# Reading a nanobody interface on a TcpQ domain

The surface this nanobody covers combines a helix bearing acidic and hydrophobic side chains, a neighbouring strand, and a lysine- and arginine-rich tail. It belongs to the target, a TcpQ domain-containing protein from Gammaproteobacteria.

Target sequence: MPQVWTAEVGSTLRDSVEEWAKKARWRVIWAQEDLNYPIKAPLHFEGSFQEAIEQLFPLYDNAPRSFVVNGSEGSQSVLYVAERKKK

Starting nanobody: QLQLVETGGGLVKPGGSLRLSCVVSGFLFFLSTIAWVRQAPGKELEWVSSINGAGGKTYYEDSVKGRFTISTDNAKNTLYLQMSSLKPEDTAVYYCARGPYGATEDPGYFFHWGQGTQVTVSS

Folding the sequences together gives this model.
Amino acid sequence: MPQVWTAEVGSTLRDSVEEWAKKARWRVIWAQEDLNYPIKAPLHFEGSFQEAIEQLFPLYDNAPRSFVVNGSEGSQSVLYVAERKKK
Amino acid sequence: QLQLVETGGGLVKPGGSLRLSCVVSGFLFFLSTIAWVRQAPGKELEWVSSINGAGGKTYYEDSVKGRFTISTDNAKNTLYLQMSSLKPEDTAVYYCARGPYGATEDPGYFFHWGQGTQVTVSS
Repeated sequence: MPQVWTAEVGSTLRDSVEEWAKKARWRVIWAQEDLNYPIKAPLHFEGSFQEAIEQLFPLYDNAPRSFVVNGSEGSQSVLYVAERKKK
Repeated sequence: QLQLVETGGGLVKPGGSLRLSCVVSGFLFFLSTIAWVRQAPGKELEWVSSINGAGGKTYYEDSVKGRFTISTDNAKNTLYLQMSSLKPEDTAVYYCARGPYGATEDPGYFFHWGQGTQVTVSS
């Protein structure tokens, strides 16, 4: 059965990412505590954790504060999420 | 370990064309931006073009828009830069570089670099 990843209205982007990461045994480093967005419509993705994250973050490309995101697999799997800064 | 290897540089006359290739190996990361960055003699690094994420959204520096095309062949793990209407100002070492998803314009975001390939546009 393919893994399903959902984000619900009433939750936030960060909460959703952290929930997914916990299920996938990934650590999340969320660099800016004040950078977060509410989930405004139900989201549903199928696939691996990586595939879900790859579908999620492009939805925020045009947000007022956008993201740089880096994932690293190895003995510890870490997702690093930070604010995209000009310069 | 991630490796980036550029090929396809050379000497070309103004108005000519070249296609640069960058073969990417190693799988330490997901979600990336892969870019072409160039350095002309005596000048700072200049971002040229990038391709971002699974959707393949492309970006170009203003001076190359309409002349250069970035693309990928995922089956070969290869990034391309098709350059046409080349000008002497395009003379530079061209680097393939990798950074996080969302990186654009600023070469400081890129943390994996190839060795570069020389492009010389001369009459």

All structures and effects on binding are computed estimates, and none has been tested by experiment. Each round mutates the running best, initially the starting nanobody, and is compared with it. Mutations always belong to the binder, and numbering is sequential along each chain, without an antibody scheme.

## Round 1: Y101F/G102D/Y109E

What happens when CDR3 loses a hydroxyl and gains two acids? Predicted affinity is far lower. Binder Y101 originally hydrogen-bonds to target D61, the G102 backbone to target R84, and Y109 to the backbone of target K85. The variant cannot be placed reliably, so any cause is an inference, but glutamate seems a poor replacement for a ring lying against target V68.

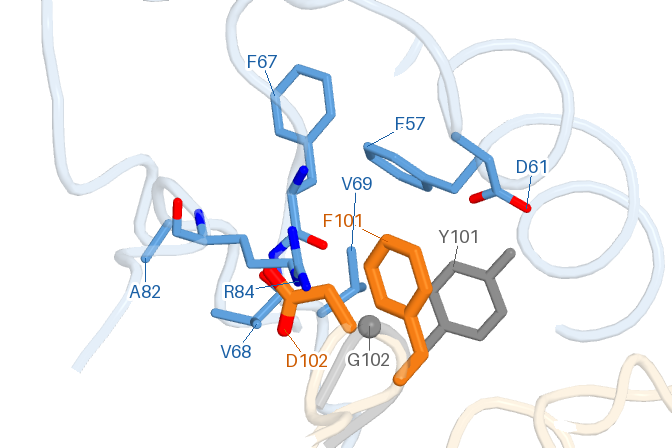
Y101F/G102D laid onto the earlier pose, with old side chains gray, new ones orange, and target residues including D61, V69 and R84 blue. Dashes in these pictures mark polar contacts in a single prediction; a bond that most other predictions lack is treated as absent in the text.

## Round 2: F29W/F30L/Y101W

How does resizing three aromatic residues affect the design? It ranks far worse. Binder F29 has no steady partner beforehand, whereas F30 nestles among target W26, Q50, I53, E54 and G71. The new pose is uncertain. Leucine may underfill that patch, or tryptophan may crowd the space beside target P58 and V69.

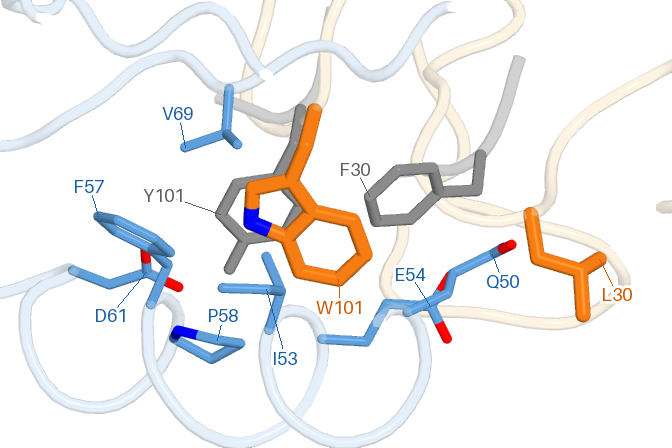
Y101W and F30L beside target Q50, I53, E54, P58 and V69.

## Round 3: Y101V/G102L

Do branched aliphatic side chains suit this stretch of CDR3? The pair is predicted to be very harmful. In the running best, binder Y101 pairs backbone to backbone with target V69, and G102 bonds to target R84. No dependable pose emerges, though losing both the ring and glycine's flexibility could disrupt that arrangement.

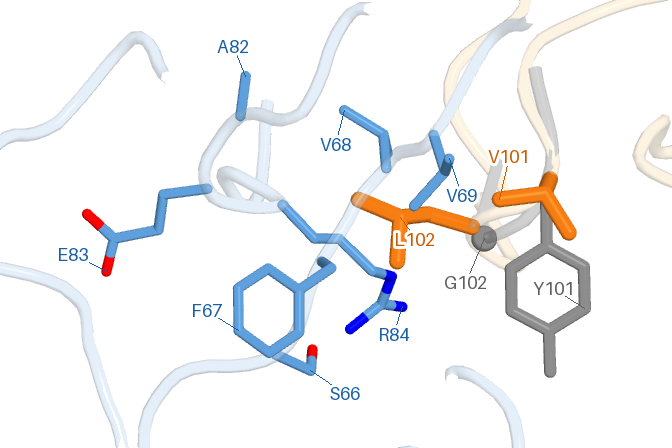
Y101V/G102L laid onto the earlier pose near target F67, V68, V69 and R84.

## Round 4: F29L/F30R/D106A

What follows from replacing two CDR1 rings and a CDR3 acid? Predicted affinity falls steeply. The mutations remove binder F30 from its largely hydrophobic patch and shorten D106, which rests against target K87. With no trustworthy model of the new complex, the individual effects remain unclear.

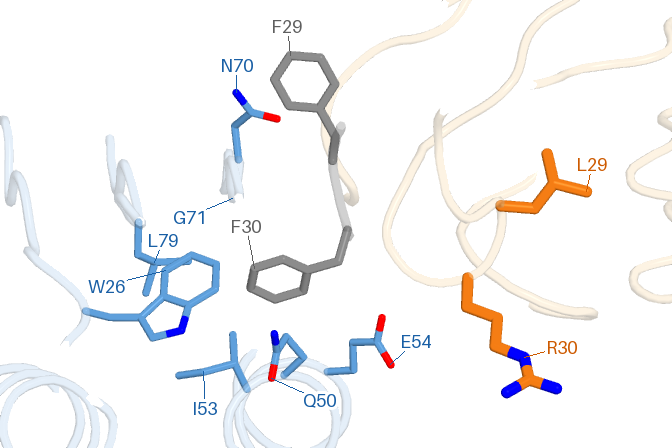
F30R and F29L laid onto the earlier pose near target W26, Q50, I53 and E54.

## Round 5: L28K/Y101F

What does a CDR1 lysine do alongside phenylalanine at 101? This variant ranks better and becomes the running best. Binder F101 gives up the hydrogen bond to target D61, keeps its contacts with P58 and V69, and adds packing against E54. Binder position 28 only grazes target E73, before and after.

Binder L31 also shifts from target E54 and V69 toward W26 and Q50, gaining a backbone bond with G71. That rearrangement may contribute, but neither mutation can take sole credit.

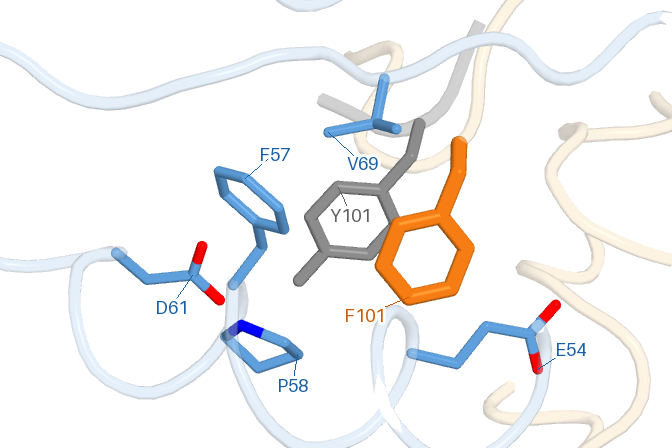
Y101F among target E54, F57, P58, D61 and V69.

## Round 6: F30R/T104G/Y109L

How does arginine at 30 combine with two smaller CDR3 residues? The combination ranks far worse. Binder F30 now starts against target Q50 and E51, T104 against target R84, and Y109 against target V68. The variant's placement is unreliable, but glycine has no side chain to pack, and leucine lacks a hydroxyl to offer the backbone of target K85.

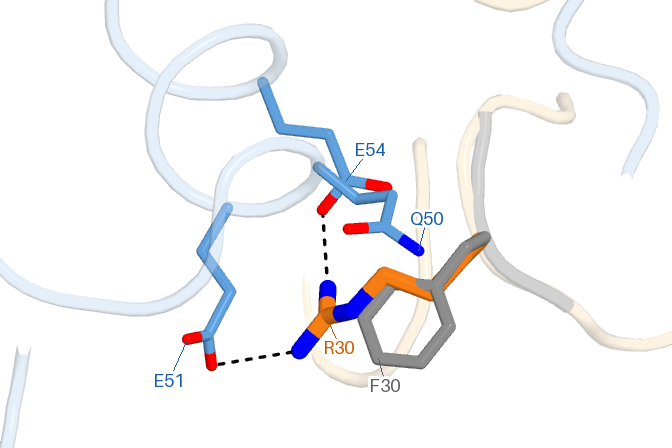
F30R near target Q50, E51 and E54.

## Round 7: F30R/E105D

And if that arginine comes with a shorter acid at 105? Predicted affinity is higher, and both mutations are carried forward. Binder R30 keeps the packing against target Q50 and E51 while adding salt bridges to E51 and E54, a natural match for an acidic helix.

Binder D105 pairs with target R84, where the longer glutamate reached K87. The binder's A103 backbone also bonds to R84, although its L31 loses the bond to target G71. Better charge pairing at either site could explain the gain.

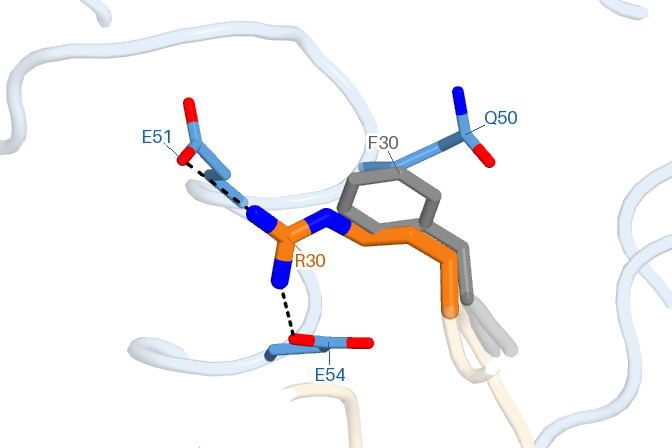
F30R beside the target helix residues Q50, E51 and E54.

## Round 8: N52M/A54N/F101Y

What if tyrosine returns at 101 with two CDR2 mutations? The set is predicted to be strongly harmful. Binder Y101 regains its bond to target D61, and binder N54 packs against target E54, which alanine only brushed. However, binder R30 loses its hold on target Q50 and E51. Binder position 52 has no steady target contact in either form, so any effect of methionine is probably indirect.

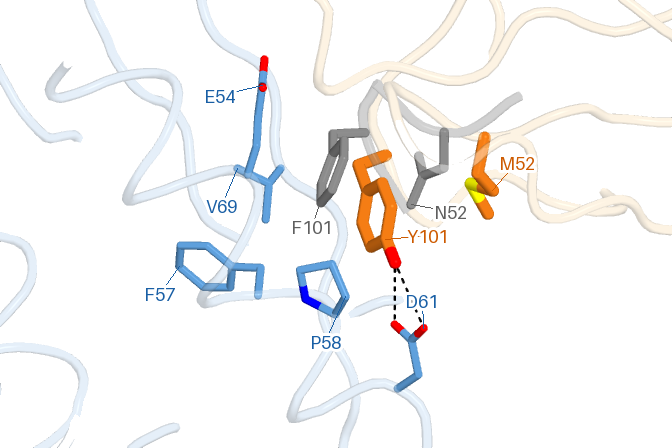
F101Y and N52M, with target E54, P58, D61 and V69.

## Round 9: A54N/K57S/F101R

How does arginine at 101 fare with asparagine and serine in CDR2? Predicted affinity is much lower. Binder A54 and K57 only skim the target beforehand, while F101 sits against target E54, P58 and V69. No convincing pose results, and placing a charge in that partly nonpolar site is one plausible cause.

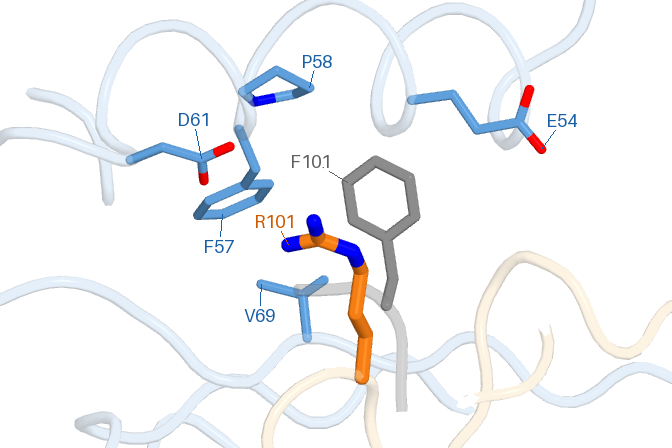
F101R beside target E54, F57, P58, D61 and V69.

## Round 10: R30N/A54R

Does it matter if arginine moves from CDR1 to CDR2? The move is predicted to be harmless: the variant ranks about the same, and the running best stays. Binder N30 touches target Q50 but loses the salt bridges, and binder R54 hardly reaches target E54. A new salt bridge from binder D105 to target K87 may compensate.

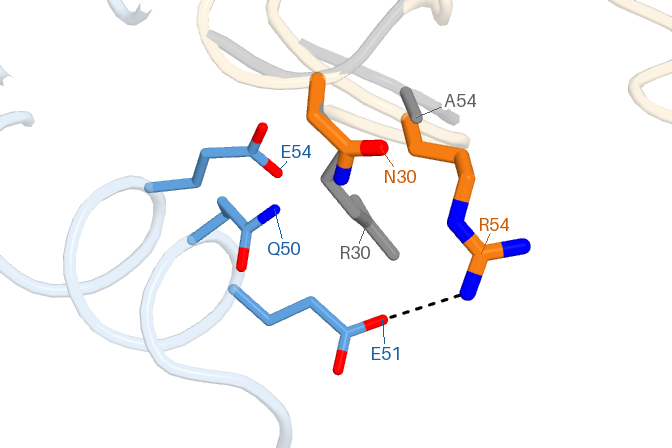
R30N/A54R near target Q50, E51 and E54.

## Round 11: K28L/A54N/F101Y

What comes of reverting 28 and 101 while adding asparagine at 54? These mutations are predicted to be helpful, and all three enter the running best. Binder N54 hydrogen-bonds to target E54, and binder Y101 recovers its bond to target D61. Binder L28 just brushes target Q50, where lysine had no steady partner. Elsewhere, binder L31 returns to target E54 and V69, and binder T104 bonds to target R84.

Round 8 shares A54N/F101Y and the same parent, so the contrast points to a cost from N52M, a benefit from K28L, or both.

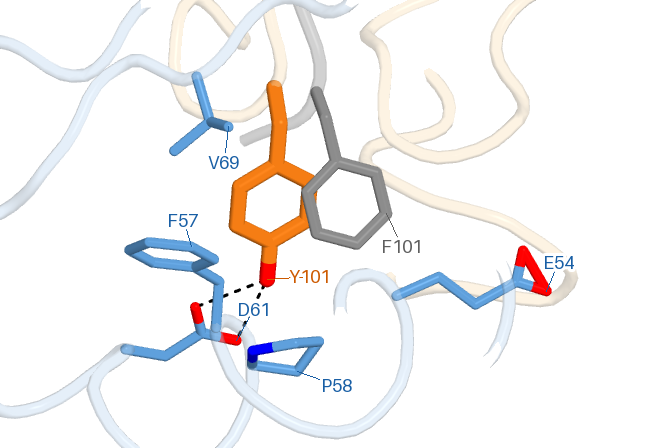
F101Y among target E54, F57, P58, D61 and V69.

## Round 12: F29S/D105W

What is the effect of removing a ring from CDR1 and adding one to CDR3? The design ranks worse. Binder F29 by now lies against target W26, Q50, N70, G71 and L79, whereas serine merely grazes G71. Binder W105 lines target K85, K86 and K87 and bonds to the K85 backbone, but the salt bridge to R84 disappears, as do the bonds from binder A103 and T104. The new contacts apparently do not repay these losses.

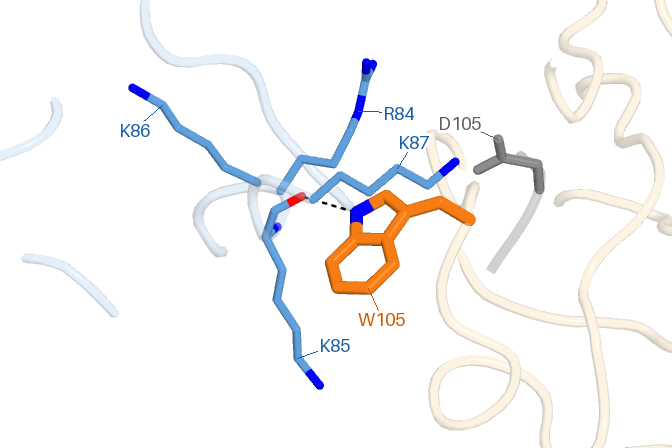
D105W beside target R84, K85, K86 and K87.

## Round 13: R30Q/P100N/Y109D

How do two amides and an acid serve at these positions? Predicted affinity drops sharply. In the running best, binder P100 and Y109 both cover target V68, while binder R30 pairs with the helix glutamates. The new contacts cannot be assigned with confidence, but small polar side chains would probably cover valine poorly.

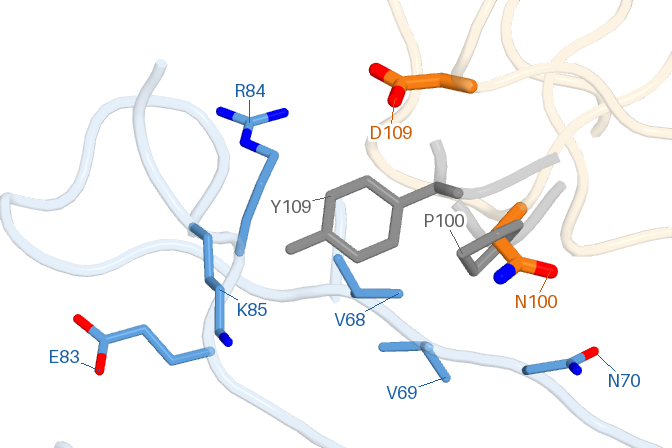
P100N and Y109D near target V68, N70, R84 and K85.

## Round 14: R30Q/A103Q

What does glutamine do at both 30 and 103? The pair ranks far worse. Binder Q30 loses the salt bridges and scarcely meets target E54. Binder Q103 loses alanine's backbone bond to target R84, binder T104 also lets go of R84, and binder Y109 stops packing against target V68 and R84. Since round 10 tolerates losing R30, a disturbed CDR3 is the likelier explanation, though it is not isolated.

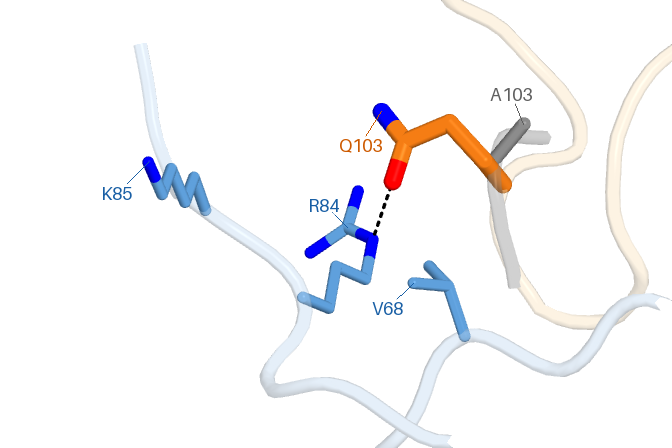
A103Q beside target V68, R84 and K85.

## Round 15: L31Y/Y101R

How does the interface respond to tyrosine at 31 and arginine at 101? Together they are predicted to be very harmful. Binder L31 fits among target I53, E54, F57 and V69, where tyrosine may be too bulky. Arginine at 101 removes the ring beside target P58, as in round 9. Both explanations are tentative because the pose is unresolved.

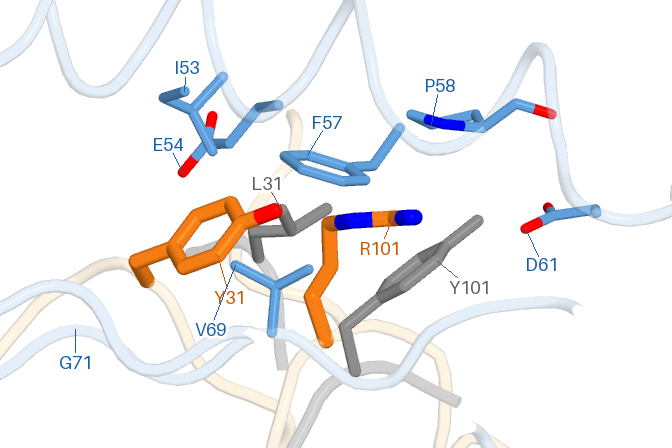
Y101R and L31Y among target I53, F57, P58, D61 and V69.

## Round 16: Y101L/G102H

What about leucine and histidine at 101 and 102? Predicted affinity is far lower. These residues replace the binder's tyrosine and glycine that bond to target D61, V69 and R84, and the complex has no well-defined arrangement. As in round 3, hydrophobicity alone may be insufficient at 101, or 102 may have no room for a side chain.

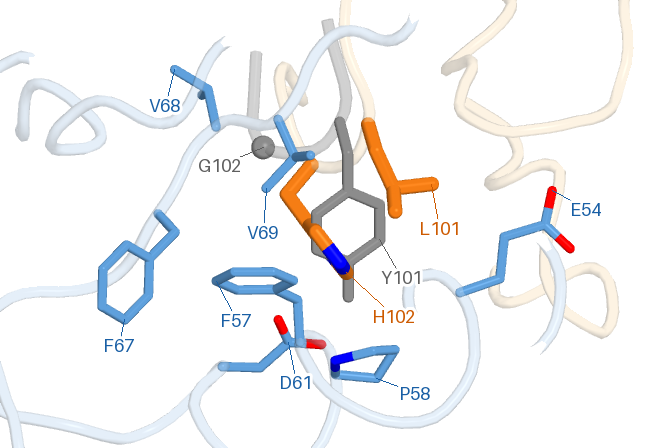
Y101L/G102H near target P58, D61, F67, V68 and V69.

## Round 17: R30G/P100L/T104G

What results from adding two glycines and replacing a proline? The variant ranks far worse. Binder L100 still covers target V68 and also reaches N70, but binder G30 loses the salt bridges, and G104 loses the hydrogen bond to target R84. More flexible loops may add to the cost.

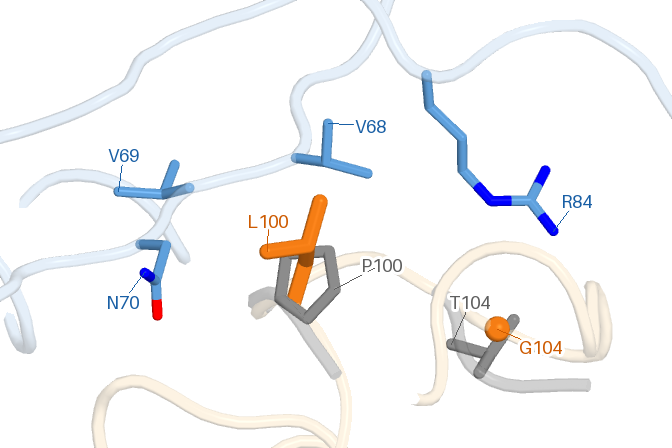
P100L and T104G beside target V68, V69, N70 and R84.

## The resulting design: F30R/A54N/E105D

The overall best is the round 11 variant, which ranks far better than the start and has a confidently modelled interface. With positions 28 and 101 reverted, it differs from the start by F30R/A54N/E105D.

Final nanobody: QLQLVETGGGLVKPGGSLRLSCVVSGFLFRLSTIAWVRQAPGKELEWVSSINGNGGKTYYEDSVKGRFTISTDNAKNTLYLQMSSLKPEDTAVYYCARGPYGATDDPGYFFHWGQGTQVTVSS

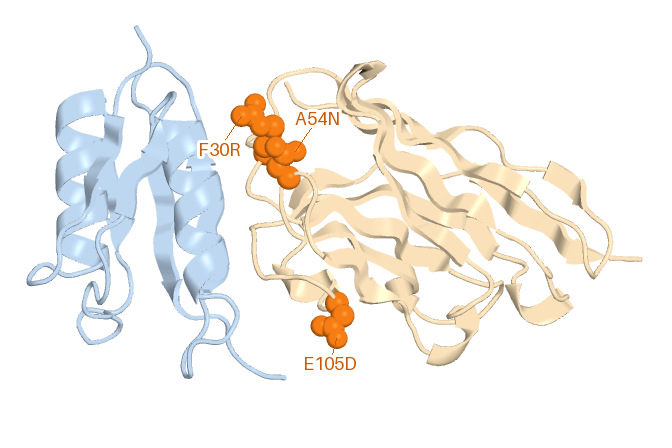
The whole final complex, with the target pale blue, the binder pale orange, and the side chains that differ from the start as orange spheres.

## What this target wants from a binder

Along the target strand, the predictions favor tyrosine or phenylalanine at binder 101, packing against target P58 and V69 and pairing with the V69 backbone. Tyrosine also reaches target D61. Binder P100 and Y109 supply nonpolar cover for target V68.

Around the helix, the favored design combines hydrophobic packing from binder F29 and L31 with polar partners for the acids: binder R30 for target E51 and E54, and binder N54 for target E54. The arginine appears replaceable in at least one combination.

At the basic tail, the models favor compact residues around target R84: binder G102 and A103 for backbone bonds, T104 for a hydrogen bond, and D105 for a salt bridge.

The predictions argue against aliphatic, charged or oversized residues at binder 101, larger ones at 102 and 103, and loss of the rings at 29 and 109. Every round combines mutations, so these preferences are inferences from groups of changes.